# Designing an antibody Fv against a NifU C-terminal domain protein

The target is a bacterial NIF system FeS cluster assembly NifU C-terminal domain-containing protein. Its site combines helical surfaces, bearing hydrophobic and acidic side chains, with glycine-containing loops. All structures and outcomes here are computed, and none has been confirmed by experiment.

Target sequence: MLVKEEVEKGIALIRPYLQADGGDIELDSVDEAGKVYVKLKGACGSCPMAIYTLKMGVEEQLKDMFPEVTEVVAV

Starting design: VH: QITLKESGPTLVKPTQTLTLTCTFSGFSLSEIGVEGSWIRQPPGKALEWLASIAPSGLVRNNPSLKSRLTVTKDTSKNQVVLTMTNMDPVDTATYYCARVPLLSPSGPRIMIWGQGTLVTVSS VL: DIQMTQSPSSLSTSVGDRVTITCRASQDIYNNLAWYQQKPGKAPKLLIYAADRLESGVASRFSGSGSGTDFTFTISSLQPEDVATYFCQQSFDFPFTFGQGTKLEIK

A model of the two together, with the target as the first chain:
Amino acid sequence: MLVKEEVEKGIALIRPYLQADGGDIELDSVDEAGKVYVKLKGACGSCPMAIYTLKMGVEEQLKDMFPEVTEVVAV
Amino acid sequence: QITLKESGPTLVKPTQTLTLTCTFSGFSLSEIGVEGSWIRQPPGKALEWLASIAPSGLVRNNPSLKSRLTVTKDTSKNQVVLTMTNMDPVDTATYYCARVPLLSPSGPRIMIWGQGTLVTVSS
Amino acid sequence: DIQMTQSPSSLSTSVGDRVTITCRASQDIYNNLAWYQQKPGKAPKLLIYAADRLESGVASRFSGSGSGTDFTFTISSLQPEDVATYFCQQSFDFPFTFGQGTKLEIK
């Protein structure tokens, strides 16, 4: 079962990489199915984060850190 | 200083399998936020992104070549290996490995390239 | 795959001139575009990413603009060392595709 406080530590490791290029990520919540809900900021105010970055960067990194993670969902 | 070096054969016959190795120095392939990638450039033509491998080991292969490509990594040797089956003269190109940020909001950009190795496919 | 159409294919101009090269994407890629310089026999060098951000250590005469599908690369005052081929790359979705390039020469 995912613990929000532990997932927050993983988000904190990722966040500086995104912030260096004008993006950001904030943890919103985690659920029983292993979904991690996040608020994302892309490289510009109206730009979505690149799909590859979300799936291969953020989601895969969190899965590697926390085996219980099944998906990262933007809210 | 981070450096990448491609190694492998420079001449391959049609139908043979190409194996190229990229050796990374100055950082570990297990570090977060970056991936190893393979890109090729046929003489006088556009670059083509072939494949990428994440620190977790997850691979993305270009769909147009997916059945021909295998990418693996050996973290203990700090190496990424490309295998490409059934080589054809149209696959003649300079093959580059690259270190690419995974956690860029605007997507991957190639900051660090290897020197490239020309692979010629001919009888 | 996202198609990248680049123009012109070649350009010959004088030292000090302003150079403009364009790329068009076959779909909206927002600002997910990079520009590279490649000299003969060498690997490409990243100049611009996120459409308009200058990579660290790159001369300020290089700039980029645009969003969506239409993008422009500019050299404000051409220098002799800028003779090279220039090309764009979309970074929105895999496989990340490249323009065919623009060969820049000094007349």
């Amino acid at each position: 079962m995912l613990v929000k406080e532990e997932v927050e530590k993983g988000i904190a490791l990722i966040r500086p990489y995104l912030q260096a290029d004008g993006g950001d990520i904030e943890l919103d919540s985690v659920d029983e199915a292993g979904k991690v809900y996040v608020k994302l900021k892309g490289a510009c105010g109206s730009c979505p984060m690149a799909i590859y970055t979300l799936k291969m960067g953020v989601e895969e990194q969190l899965k590697d850190m926390f085996p219980e993670v099944t998906e990262v969902v933007a809210v | 200083q981070i450096t990448l070096k491609e190694s492998g054969p420079t001449l391959v016959k049609p139908t043979q399998t190409l194996t190229l190795t990229c050796t990374f120095s100055g950082f570990s392939l297990s570090e977060i936020g970056v991936e190893g990638s393979w890109i090729r450039q046929p003489p006088g033509k556009a670059l083509e992104w072939l494949a990428s491998i994440a620190p977790s080991g997850l691979v993305r292969n270009n769909p147009s070549l997916k059945s021909r490509l295998t990418v693996t990594k050996d973290t203990s040797k700090n190496q990424v290996v490309l295998t490409m089956t059934n080589m054809d003269p149209v696959d003649t190109a300079t093959y580059y490995c690259a270190r690419v940020p995974l956690l860029s909001p605007s997507g991957p950009r190639i900051m660090i390239w290897g020197q490239g190795t020309l692979v010629t496919v001919s009888s | 795959d996202i198609q990248m159409t680049q123009s012109p294919s070649s350009l010959s101009t004088s030292v000090g001139d302003r150079v403009t090269i364009t790329c068009r994407a076959s779909q909206d890629i927002y600002n997910n575009l990079a520009w590279y310089q490649q000299k003969p026999g060498k690997a490409p060098k990243l100049l611009i990413y996120a459409a308009d951000r200058l990579e660290s250590g790159v001369a300020s005469r290089f700039s980029g603009s645009g969003s969506g599908t239409d993008f422009t690369f500019t050299i404000s005052s051409l220098q002799p060392e800028d003779v090279a081929t220039y090309f764009c790359q979309q970074s929105f979705d895999f496989p990340f595709t490249f323009g065919q390039g623009t060969k820049l020469e000094i007349k």

Numbering is sequential along each chain. Binder residues are marked VH or VL, and unmarked residues belong to the target. Each design is made from, and compared with, the working design, meaning the best so far.

## Design 1

Would VH G107E help or hurt the modelled interaction with the target?

Prediction: Hurt, severely. This CDR-H3 glycine only grazes target A50 and T53, and with glutamate the binder cannot be placed reliably. The loop may need glycine's small size or flexibility, so glycine stays.

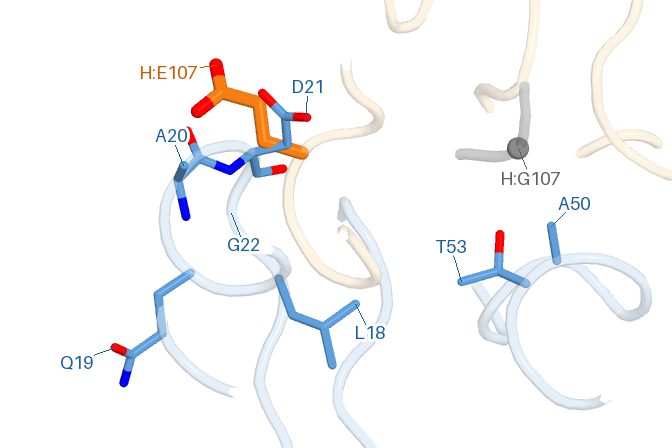
VH G107E overlaid on the earlier pose near target D21, A50 and T53, with the old residue gray, the new one orange and target residues blue. Only one of the repeated predictions is pictured each time, with dashes for its possible hydrogen bonds; the text counts only contacts that most of the models share.

## Design 2

True or false: relative to the working design, VH S56P would favor predicted binding.

Prediction: False; binding is about the same. Proline rests against target D64 as this CDR-H2 serine does, which may explain the tolerance, although VL Y49 loses its hydrogen bond to D21. The change is not kept.

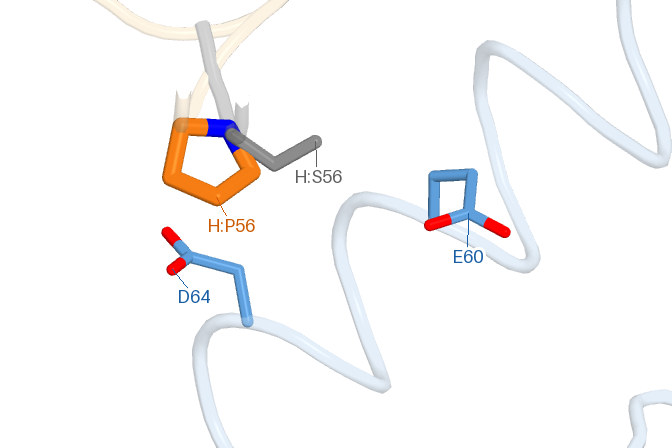
VH S56P beside target E60 and D64.

## Design 3

Consider VH R60Y with VL F92Y. Do they raise, lower or preserve computed binding?

Prediction: They raise it, and both enter the working design. VH Y60 retains arginine's contact with target M56 and adds packing and a hydrogen bond with Y52. VL Y92 still lies against A50 and I51, and its backbone now bonds to those of I51 and Y52. Either change could be responsible.

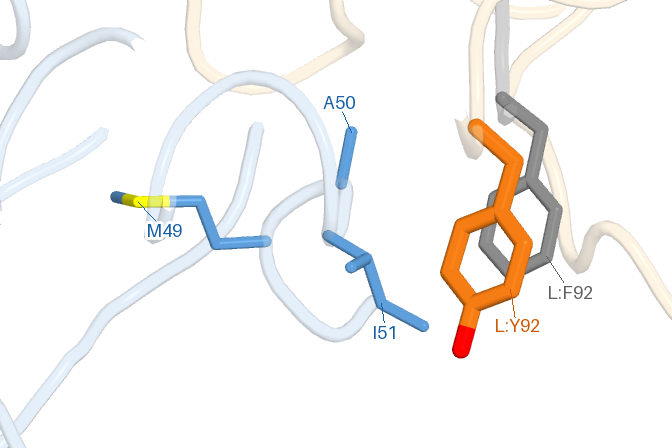
VL F92Y beside target M49, A50 and I51.

## Design 4

Do VH S56R and VH P105N improve complementarity at the modelled interface?

Prediction: No, binding worsens, and neither is kept. The arginine brings positive charge close to target K63. The asparagine bonds to the L18 backbone but gives up proline's contacts with D21, G42 and A43 and its backbone bond to A50. Repulsion and lost fit may both contribute.

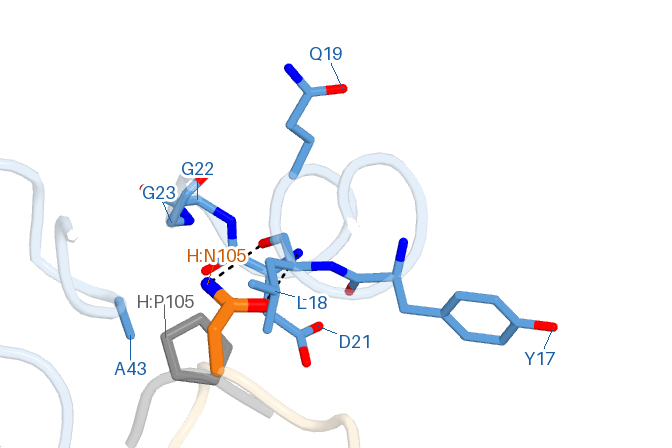
VH P105N among target L18, D21, G23 and A43.

## Design 5

Suppose VH L103Y and VL A50G were present. Would we expect a poorer binder?

Prediction: Yes, a poorer one, so both are dropped. Tyrosine reaches target L18 and hydrogen-bonds to Q61 but loses leucine's contact with V58, perhaps fitting this hydrophobic patch less well. VL position 50 makes no lasting contact either way, though it could act indirectly.

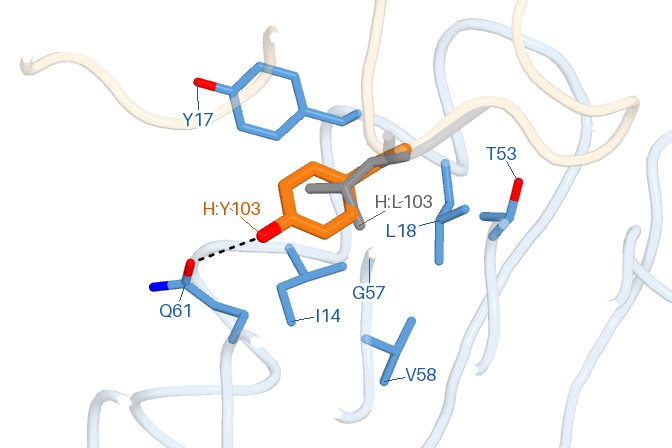
VH L103Y among target I14, Y17, L18, V58 and Q61.

## Design 6

Do VH E35D and VL S91N confer better predicted recognition of the target?

Prediction: No, recognition worsens greatly, and both are discarded. The shorter acid still hydrogen-bonds to target Y52, but VL position 91 loses its faint contact with that ring, and VH Y60 lets go of it too. The cradle around Y52 seems disturbed by one or both changes.

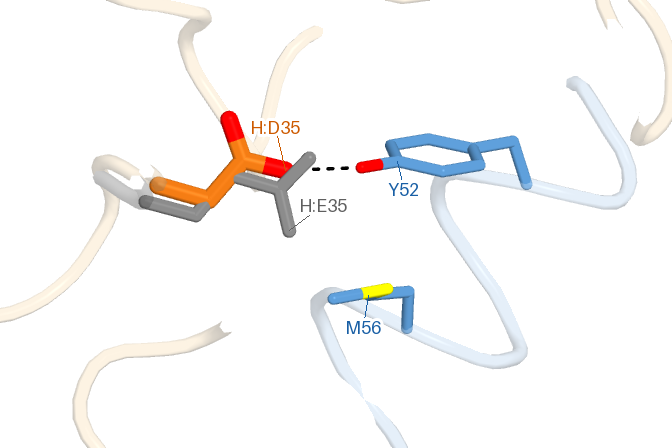
VH E35D near target Y52 and M56.

## Design 7

Would VH S56H with VL Y92N help or hurt the computed interaction?

Prediction: Neither, really, and the working design stands. Histidine adds contacts with target E60 and Q61 and a hydrogen bond to the M56 backbone. Asparagine keeps the backbone bonds to I51 and Y52 but loses the ring's packing against A50. Gains and losses may cancel.

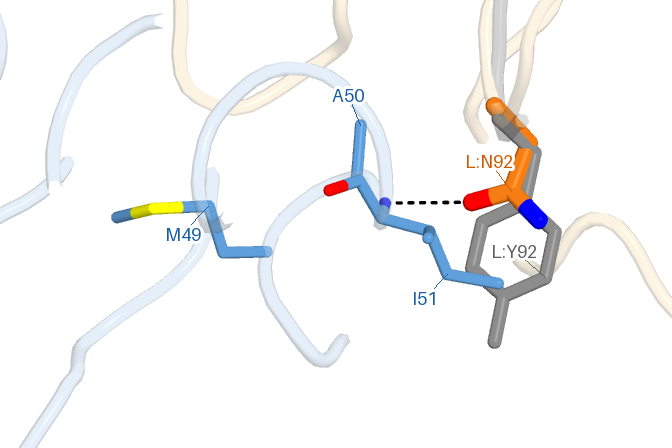
VL Y92N beside target M49, A50 and I51.

## Design 8

True or false: VH S106F would favor modelled binding.

Prediction: False; it disfavors binding and is dropped. Serine only brushes target A43 and A50, whereas phenylalanine presses against D21 and A43. Hydrogen bonds from VH Y60 to Y52 and VH G107 to T53 disappear. A bulky nonpolar ring probably makes a poor neighbor for charged D21.

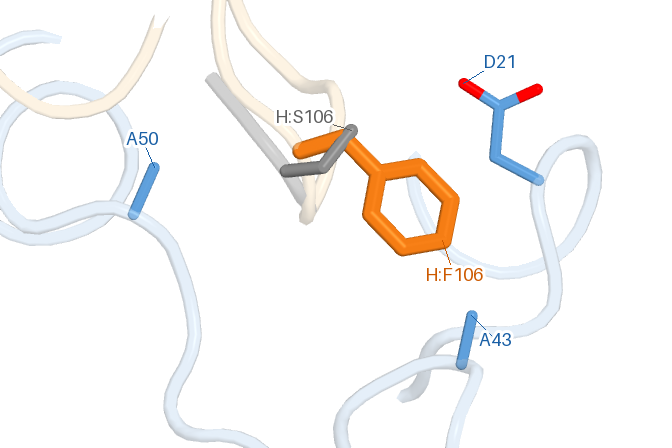
VH S106F near target D21, A43 and A50.

## Design 9

Consider VL N32S. Does it raise, lower or preserve predicted binding?

Prediction: It raises it and joins the working design. This CDR-L1 asparagine skims target P48 and A50, and serine skims only A50, while VH Y60 loses its hydrogen bond to Y52. The contacts do not explain the gain, though a smaller residue may sit more easily here.

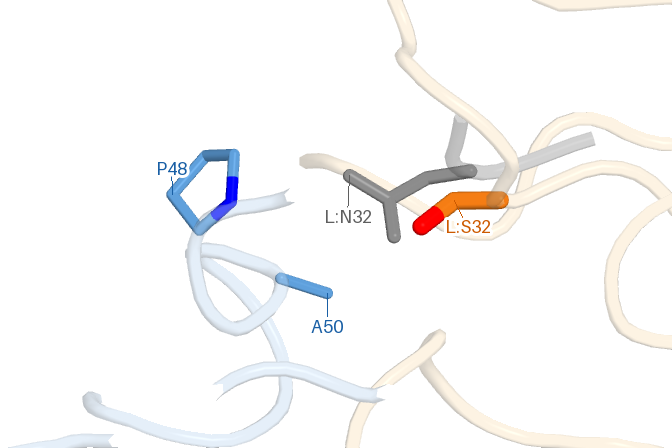
VL N32S next to target P48 and A50.

## Design 10

Do VH S56G and VL Y30D make the modelled interface more complementary?

Prediction: No, binding worsens sharply, so neither stays. Glycine nearly loses serine's contact with target D64. Aspartate still meets P48, but a charge probably suits proline less than an aromatic ring does, and VL N31 parts from C47. The two effects cannot be separated.

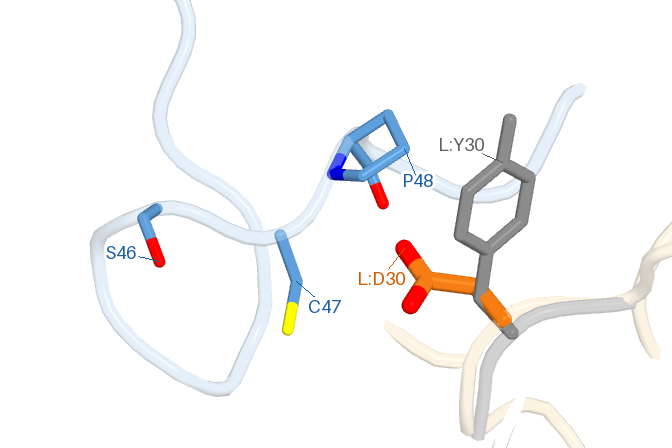
VL Y30D beside target S46, C47 and P48.

## Design 11

Suppose the reversal VL Y92F were made. Would the binder be expected to do worse?

Prediction: Yes, it binds more poorly, so tyrosine stays. Phenylalanine keeps the same packing on target A50 and I51 and the same backbone bonds to I51 and Y52. The hydroxyl therefore appears useful, for a reason the contacts do not reveal.

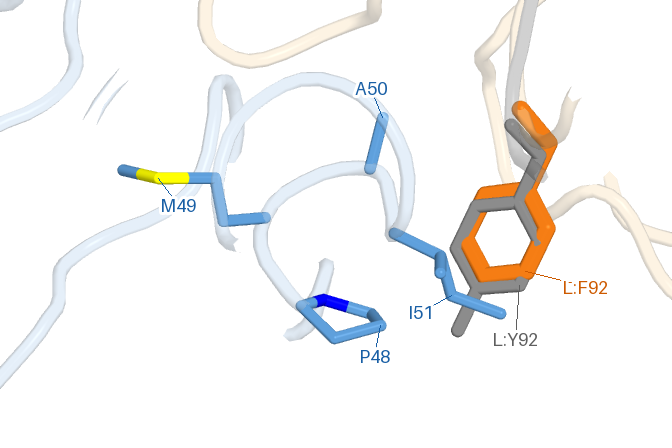
VL Y92F near target P48, M49, A50 and I51.

## Design 12

Does VH L102R confer improved computed recognition of the target?

Prediction: Yes, recognition improves, and the change is carried forward. Leucine offers only packing, against target Y52, M56 and G57. Arginine forms a salt bridge with E60 and hydrogen bonds to Q61 and the M56 backbone. Its long, positive side chain seems well matched to this polar stretch of helix.

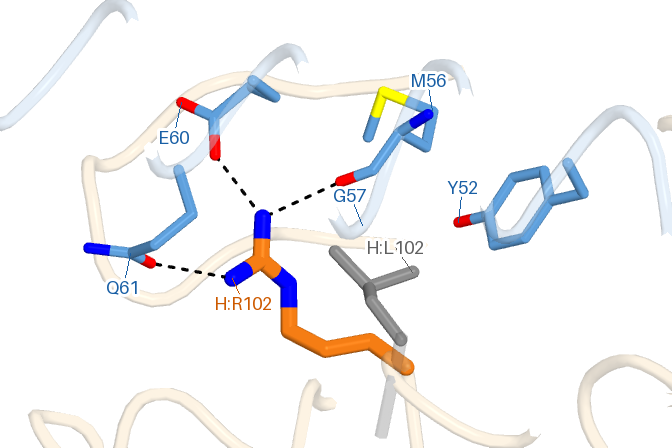
VH L102R facing target M56, E60 and Q61.

## Design 13

Would VH S106L with VH P108W help or hurt the predicted interaction?

Prediction: Hurt, and both are set aside. Leucine now leans on target D21, and tryptophan takes over proline's contact with Y52. Nearby VH P105 loses G42 and its backbone bond to A50, suggesting that bulk at either position shifts the CDR-H3 tip.

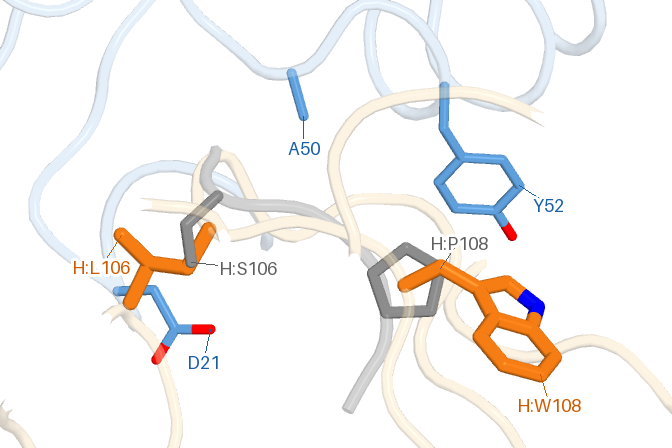
VH S106L and VH P108W with target D21, A50 and Y52.

## Design 14

True or false: VL Y49R would favor computed binding.

Prediction: False; binding is essentially unaffected, and tyrosine remains. This framework position goes from glancing contact with target D21 to a salt bridge. VH R109 already pairs with D21, so a second arginine may add little.

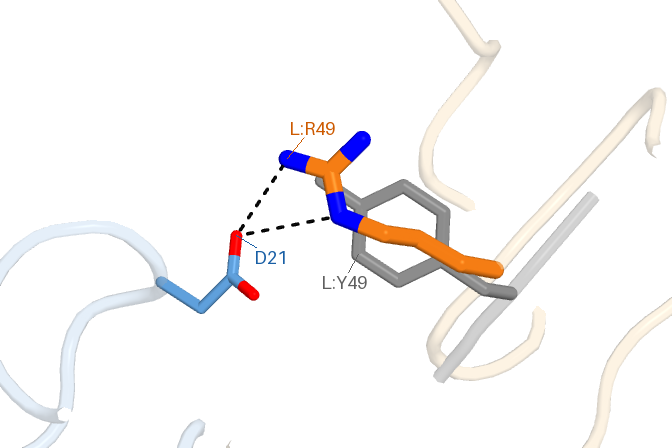
VL Y49R beside target D21.

## Design 15

Consider the reversals VH Y60R and VH R102L. Do they raise, lower or preserve modelled binding?

Prediction: They lower it greatly and are not adopted. VH position 60 keeps target M56 but loses Y52. VH position 102 trades its salt bridge to E60 and its hydrogen bonds for simple packing. This agrees with Design 12 but does not isolate the contribution of VH Y60.

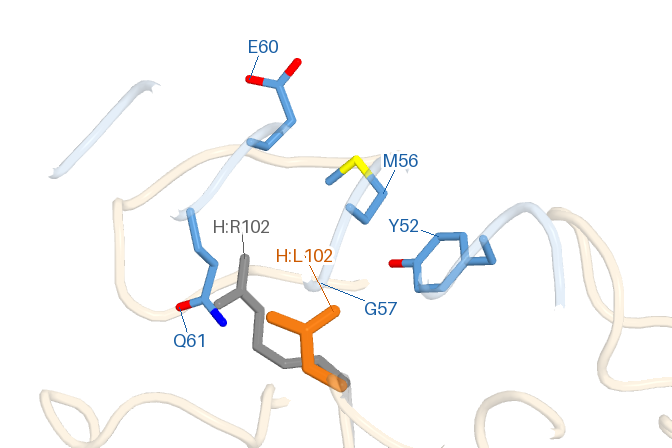
VH R102L facing target M56, G57, E60 and Q61.

## Design 16

Does VL S32K improve complementarity at the predicted interface?

Prediction: No, binding becomes much worse, so serine stays. Where serine hardly meets target A50, lysine packs against M49 and A50 and bonds to the P48 backbone. However, VH R102 loses its salt bridge to E60, and VH P105 loses G42 and A43. The long side chain may push the target out of position.

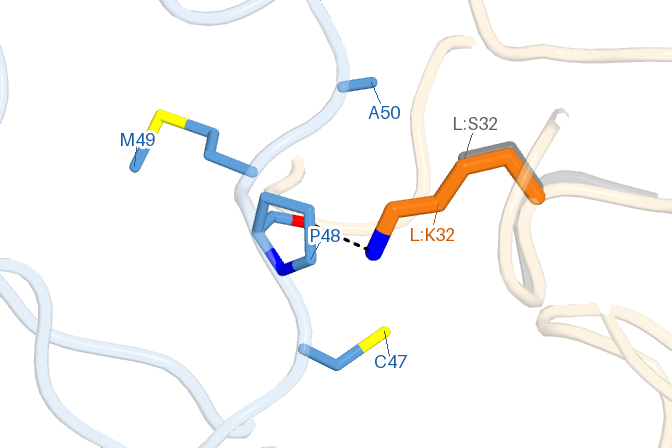
VL S32K against target P48, M49 and A50.

## Design 17

Suppose VH L103I were present. Would the modelled binder be a poorer one?

Prediction: Yes, and leucine is retained. Isoleucine keeps target I14, Y17 and G57 but exchanges V58 for L18, as tyrosine does in Design 5. Side-chain shape, and perhaps reaching V58, seems to matter beyond hydrophobicity alone.

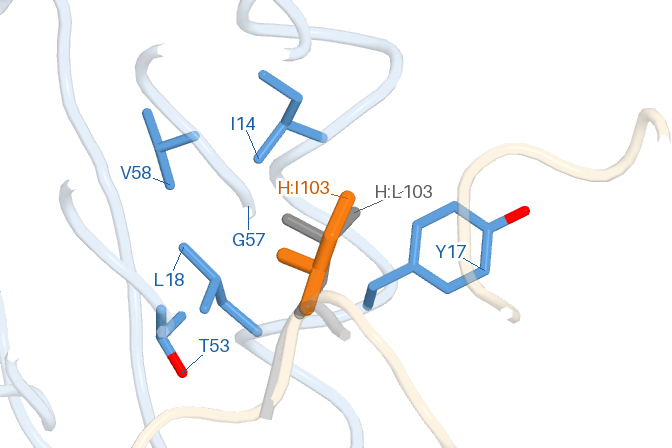
VH L103I among target I14, Y17, L18, G57 and V58.

## Design 18

Do VH E35D and VL R53Y improve predicted recognition of the target?

Prediction: No; recognition is about the same, and neither is kept. Aspartate preserves the hydrogen bond to target Y52 without glutamate's packing. Tyrosine gives up arginine's bonds to the D21 and A43 backbones and only grazes A43. This tolerance hints that VL S91N drives the loss in Design 6, although the backgrounds differ.

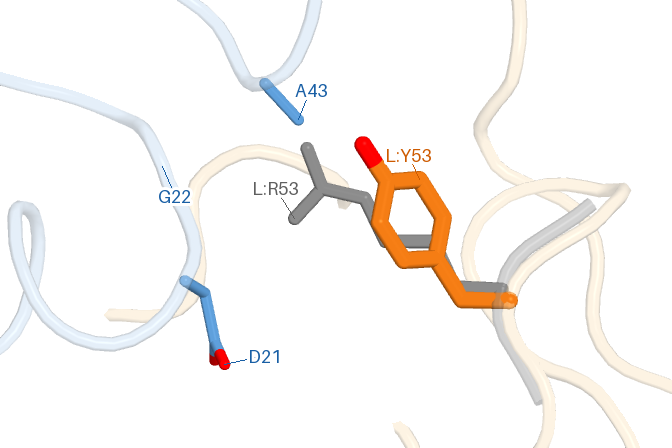
VL R53Y near target D21, G22 and A43.

## The final design

The best overall is Design 12, which carries VH R60Y, VH L102R, VL N32S and VL F92Y. It is predicted to bind far better than the start, with a confidently modelled interface.

Final sequence: VH: QITLKESGPTLVKPTQTLTLTCTFSGFSLSEIGVEGSWIRQPPGKALEWLASIAPSGLVYNNPSLKSRLTVTKDTSKNQVVLTMTNMDPVDTATYYCARVPRLSPSGPRIMIWGQGTLVTVSS VL: DIQMTQSPSSLSTSVGDRVTITCRASQDIYNSLAWYQQKPGKAPKLLIYAADRLESGVASRFSGSGSGTDFTFTISSLQPEDVATYFCQQSYDFPFTFGQGTKLEIK

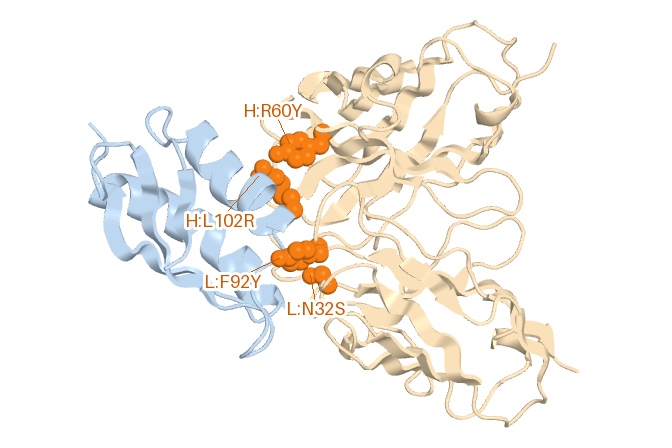
The final complex, with the target pale blue, the binder pale orange and side chains that differ from the start as orange spheres.

## What this target wants

The predictions favor a closely fitted CDR-H3. Arginine at VH 102 engages target E60 and Q61, and leucine at VH 103 fits against I14, Y17 and V58. A compact tip of VH P105, VH S106 and VH G107 lies by the target's loops, while VH R109 pairs with D21.

They also favor rings around target Y52, supplied by VH Y60, VH P108, VL F94 and VL F96, with an acid at VH 35 for hydrogen bonding. Along target P48 to I51, the preferred pattern is tyrosine at VL 30 and VL 92 and a small serine at VL 32.

The predictions argue against bulk at VH 106, glutamate at VH 107, lysine at VL 32 and reshaping VH L103. Extra contacts alone do not ensure better predicted binding, especially when they displace existing ones.